A three-helix minibinder for the Pichia defective in cullin neddylation protein

The binder covered a mostly helical surface in the C-terminal half of its target, the defective in cullin neddylation protein from Pichia. An acidic stretch of helix ran along one side, next to a hydrophobic patch rich in leucine and isoleucine. Every structure and outcome here was computed, and none has experimental support.

Target sequence, which may be a single domain: MGKRKSGLEVTALTPPFYTSPIGSNAYNIPEEYEAILLDIYTRYTEEKPDIHLSDITKLLVDEIGIPENLVPKGDELTSWLIPGTDILDFEKWLYKGYFYLLLREHIDEVDMIWEDLWITLDPKIIEKGDLRSKRLYLTHINKLISVGKIDANSIGMLQTGGGGKVYVDFIDFFKLLGRIGAFS

Starting binder, 65 residues: MSRIEEYLERREERYSSSSSSGGSSALERGERIFERLERAGPSDDPLLNLLIAAAHARREFFRRR

Backbone model:
């Protein structure tokens, strides 16, 4: 009896929705993952003392195995740096790298869930691989509520549309799954 | 026969192998996530309700096929 009947409980999810345990301010990175991240960092700093912006994409693709279409870009990538430099912040490497280790480990079931979702929304979708570029807008969310026949209200829908982004993408969806303990 | 049956066959083919360090397949892990969400009650958190709605909608869609 290694697992409880359900890993998802209301009391476990009462903390604010926007608090994420993965890759933000993780206070306790599991030793297995920390060791992997330290090993990568140590090997890359054997010949030069720092890891630079130009190396981060190589680290993610070559060492962690992140598909190129999921590699962070632009402002997200620069957020990994010590402010005002091109140098990777060590602390950010630990918690942001942990996020990508989990993404790589769980990407197949996230892909499967994401595909099931899009087939539910649009049964004519048979395409593979391309679904990672899909975005869930409010209209899609309303359709999920209608098809799923759950009791949801307009306030909840407005809250999902708040803040500068009005859609949920693949990475956002992975984050949401992580917040409910799907990967622990 | 149907598009749903074709999809389910592709899903089984694509995700049934054990490729993770845990020894379970992506199919098994994804189904467990859906099961957890299907058993969850409503929440005050609108994005948790999004996940719950997704799981229930998926169940309704596949149940009718």

In the starting model, binder helix 1 lay along the acidic stretch, helix 3 crossed the hydrophobic patch, and helix 2 touched both. Each mutant was made from the best design so far, called the parent, and compared with it.

Substituting Y to R at position 15 was predicted to hurt binding badly. The tyrosine in helix 1 had rested against target D108, D111, M112 and E115 and hydrogen-bonded to E115. In the mutant the binder shifted, the arginine met target E31 instead, and binder Y7 and R11 lost contacts with target D116. A positive charge might seem suited to so acidic a surface, but the flat ring probably supplied a fit that arginine could not.

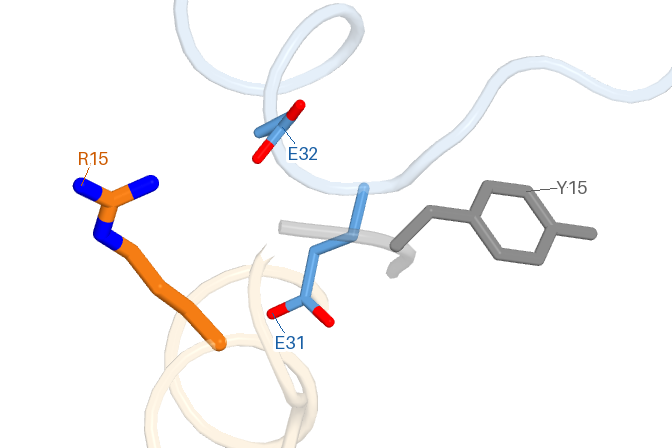
Y to R at position 15 near target E31 and E32, with the old binder overlaid on the new pose, the old side chain gray, the new one orange and target residues blue. Only one of the repeated predictions is pictured each time, with dashes for its possible hydrogen bonds; the description keeps to bonds found in a majority of the models.

A mutant with I to L at position 33 and F to L at position 62 was expected to come out behind the parent. In helix 2, position 33 traded target I113 and A182 for I180, while at the end of helix 3 the leucine did not keep the phenylalanine's contact with target D116. Binder Y7 and R36 also lost hydrogen bonds to the target backbone. Both substitutions preserved hydrophobicity, so shape may have mattered, but their effects could not be separated.

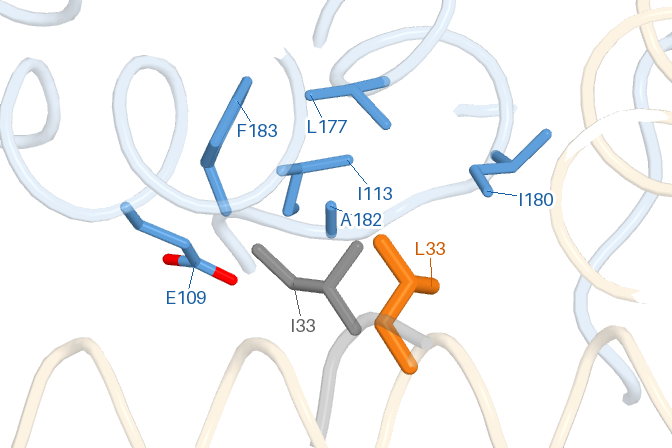
I to L at position 33, with target E109, I113, L177, I180, A182 and F183.

With R to I at position 10 and F to Y at position 61, the binder was modelled to hold the target about as tightly as the parent. Binder R10 had only grazed target I126, and the isoleucine made no lasting contact. Y61 lay against target I119, T120 and P123 just as F61 had, suggesting room for a hydroxyl but little use for it. Neither substitution was kept.

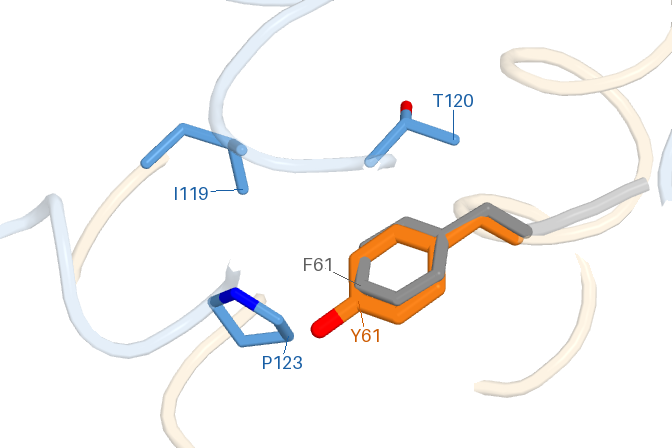
F to Y at position 61, with target I119, T120 and P123.

Binding was evaluated for R to I at position 58 and was predicted to suffer greatly. From helix 3, the arginine had reached target D116 and formed a salt bridge. The mutant could not be placed reliably on the target, so its contacts were unknown. A short, branched hydrocarbon offers a carboxylate neither charge nor hydrogen bonds, which plausibly explained the loss.

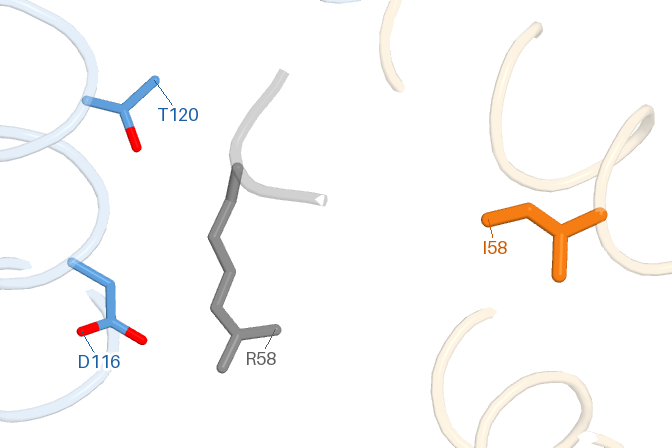
R to I at position 58 near target D116 and T120, with the mutant overlaid on the parent's pose.

Combining A to K at position 57 with F to W at position 61 left the mutant behind the parent in the prediction. Binder A57 had fitted against target L144 and V147, whereas the lysine touched only L144. The tryptophan retained target I119, T120 and P123, but the binder moved, and its A53 came away from target L144 and I150. Either larger side chain might have displaced helix 3.

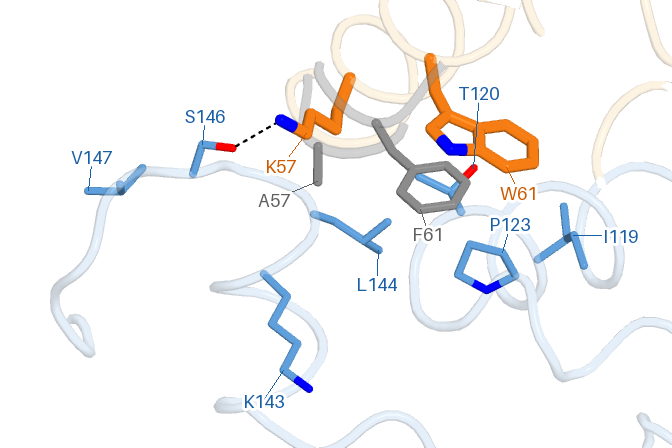
A to K at position 57 and F to W at position 61, with target I119, T120, P123, K143, L144, S146 and V147.

For R to Y at position 11, the model pointed to much looser binding. The arginine in helix 1 had lain across target M112 and formed a salt bridge with D116. The tyrosine found no stable partner, the binder shifted, and its Y7 lost its hydrogen bonds to target D116. Together with the result at position 58, this suggested that arginines paired with D116 helped hold the binder in place.

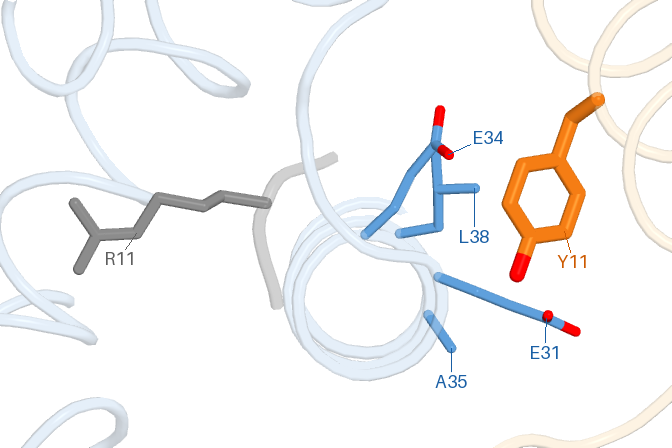
R to Y at position 11 near target E31, E34, A35 and L38, with the old binder overlaid on the new pose.

Substituting A to M at position 53 was predicted neither to help nor to hurt. The alanine in helix 3 had touched target L144, I145 and I150, and the methionine kept only I150. Binder A54 picked up target L144, while a few contacts elsewhere slipped. The longer side chain seemed to be accommodated without improving the fit, and the parent was retained.

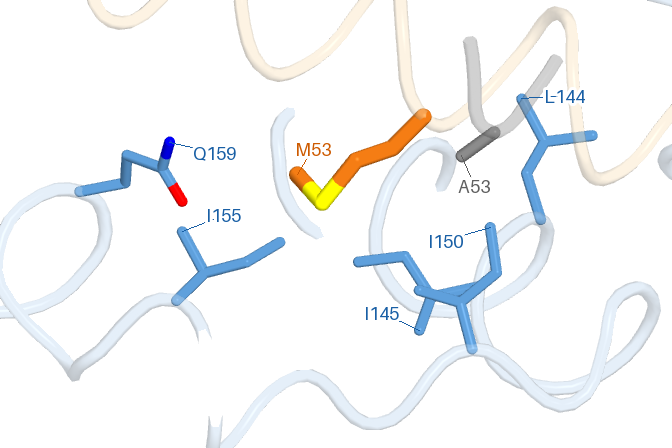
A to M at position 53, with target L144, I145, I150, I155 and Q159.

A mutant carrying L to W at position 27 and P to L at position 46 was expected to fall far behind the parent. Binder L27 had touched target M112, and P46, at the start of helix 3, had sat against target G156. No dependable binding arrangement emerged. The tryptophan may have been too bulky, or the proline may have been needed to shape the start of the helix, and the pair could not distinguish these possibilities.

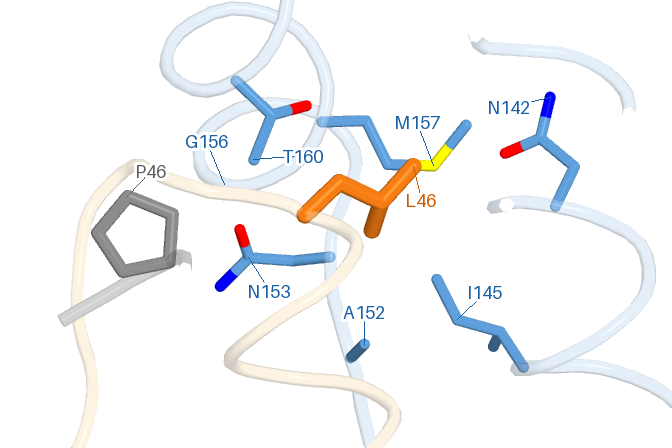
P to L at position 46 near target N142, I145, A152, N153, G156, M157 and T160, with the mutant overlaid on the parent's pose.

With L to D at position 47, the binder was modelled to hold the target more tightly. The leucine in the first turn of helix 3 had leaned on target T160 and L176. The aspartate still touched L176, and added hydrogen bonds to target T160 and the backbone of G161, plus a salt bridge with target R179. The position apparently bordered the hydrophobic patch, where a carboxylate could find polar partners. This mutant became the parent.

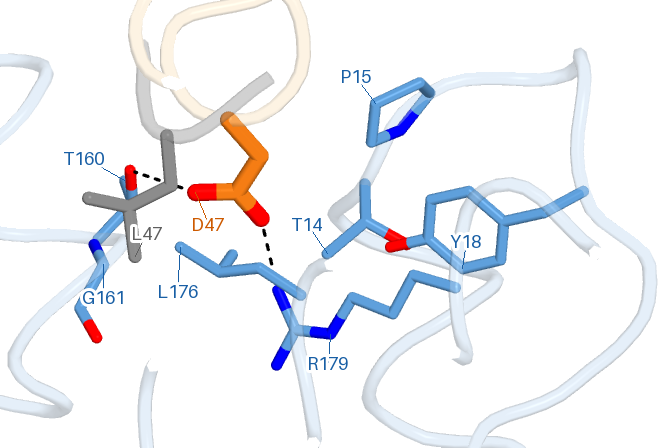
L to D at position 47, with target T14, P15, Y18, T160, G161, L176 and R179.

Binding was evaluated for L to M at position 48, which was predicted to hurt it severely. The leucine in helix 3 had touched target F17, and the mutant gave no trustworthy complex. That contact did little to explain so large an effect from a conservative substitution, although the branched leucine may also have supported the binder's own fold.

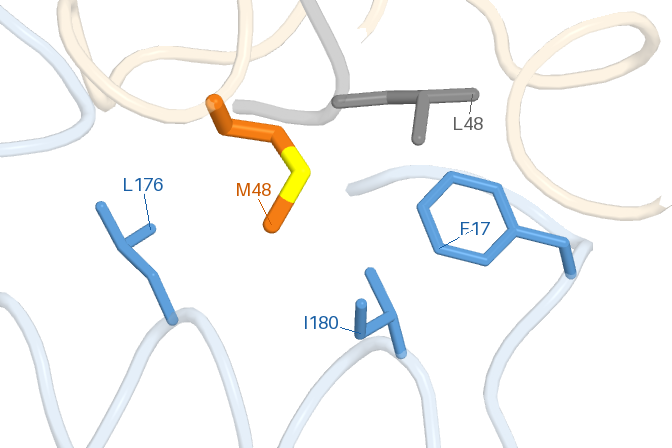
L to M at position 48 near target F17, L176 and I180, with the mutant overlaid on the parent's pose.

Substituting I to V at position 33 put the mutant far behind the parent in the prediction. The isoleucine had nestled against target I113 and A182, and with valine the position of the binder became uncertain. Valine is one carbon shorter, and the earlier leucine, branched differently, had missed both partners. The site therefore seemed to need both the reach and the shape of isoleucine.

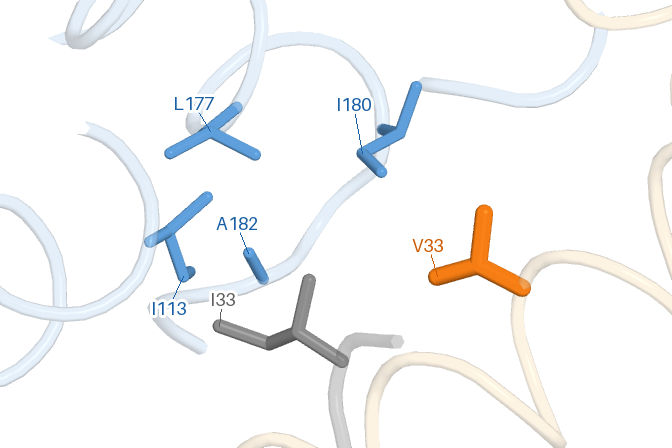
I to V at position 33 near target I113, L177, I180 and A182, with the mutant overlaid on the parent's pose.

For L to F at position 50, the model indicated tighter binding. In the parent, this helix 3 leucine touched target I141, M157 and L176. The phenylalanine kept those neighbors and also reached target L144 and I145, so the ring probably filled a hydrophobic hollow that leucine had only partly occupied. The substitution was carried forward alongside D47.

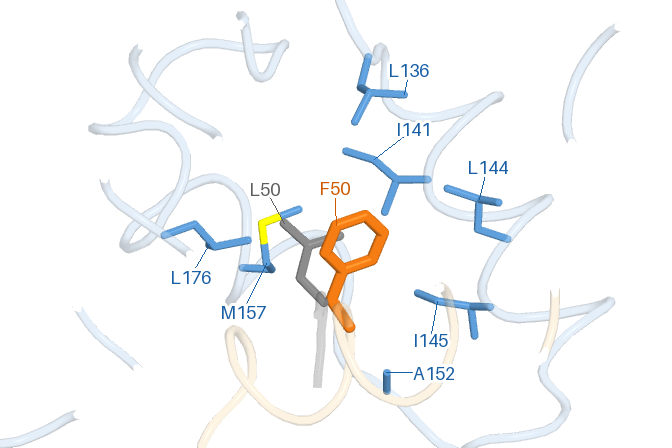
L to F at position 50, with target L136, I141, L144, I145, A152, M157 and L176.

Substituting A to T at position 53 had little predicted effect on binding. The alanine now touched target I145 and I150, whereas the threonine touched L144 and I145. Binder N49 gained target M157, but binder D45 lost a salt bridge with target R179. As with methionine, contacts seemed to be redistributed for no net benefit, and alanine stayed.

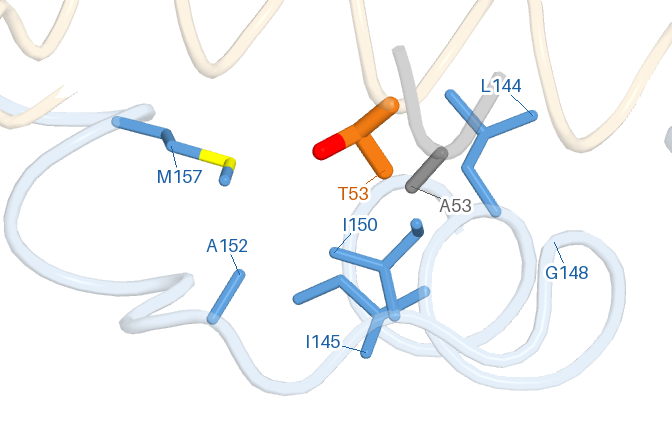
A to T at position 53, with target L144, I145, G148, I150, A152 and M157.

A mutant with I to E at position 4 and D to L at position 47 was expected to come out level with the parent. Binder I4 had brushed target I126, and the glutamate had no consistent contact. The restored leucine gave up the aspartate's hydrogen bonds and salt bridge but lay against target M157, T160, L176 and R179. This tempered the earlier result at position 47: nonpolar contact may have served about as well once F50 was present, or E4 may have offset a loss. The parent was unchanged.

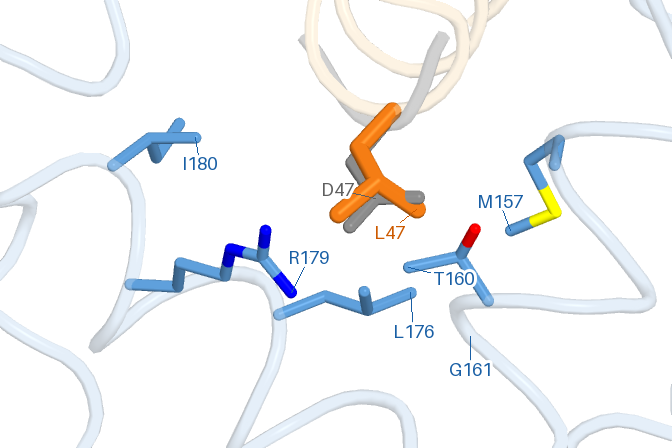
D to L at position 47, with target M157, T160, G161, L176, R179 and I180.

With R to E at position 3 and S to R at position 21, the binder was modelled to bind more tightly. Binder R3 had touched target I126 and formed a salt bridge with E127, while the glutamate only skimmed target P123, K124 and I126. Position 21, in a binder loop, stayed clear of the target before and after. The contacts did not explain the gain, and neither substitution could be credited alone. Both were kept.

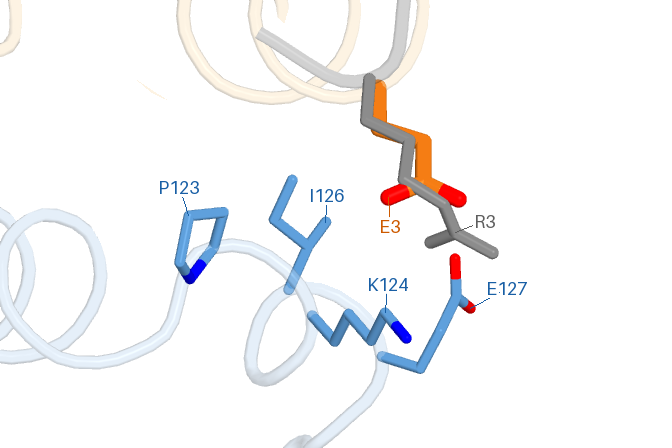
R to E at position 3, with target P123, K124, I126 and E127.

That mutant was the best design overall, carrying E3, R21, D47 and F50. Its interface was modelled with confidence, and its predicted binding was far better than that of the starting binder.

Final binder: MSEIEEYLERREERYSSSSSRGGSSALERGERIFERLERAGPSDDPDLNFLIAAAHARREFFRRR

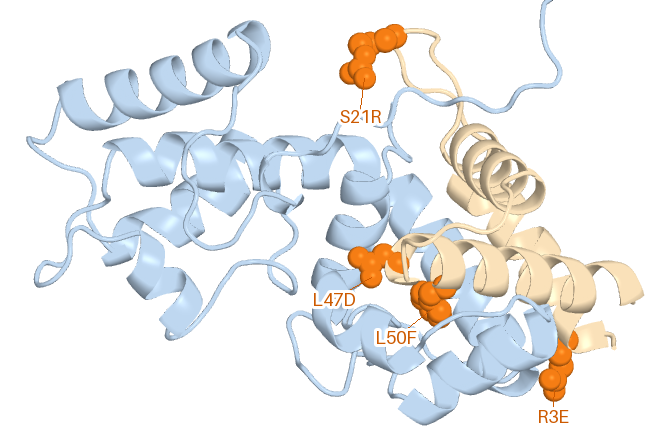
The final complex, with the target pale blue, the binder pale orange and the side chains that differ from the start as orange spheres.

On the acidic side of this target, the predictions favored arginines at binder positions 11 and 58 paired with target D116, and a tyrosine at 15 hydrogen-bonded to target E115. Binder Y7, R14 and R29 also made polar contacts there but were never varied. On the hydrophobic side, they favored isoleucine at 33 against target I113 and A182, leucine at 48, and phenylalanine at 50 among target I141, L144, I145 and M157. Aspartate at 47 suited the edge formed by target T160 and R179, although leucine remained competitive in one combination. Position 53 accepted alanine, methionine or threonine, and position 61 phenylalanine or tyrosine.

The predictions argued against removing the arginines at target D116, trading the ring at 15 for a charge, and assuming that similar hydrophobic residues were interchangeable at 33 or 48. They also disfavored enlarging 27 with 46, or 57 with 61, though those substitutions were examined only in pairs.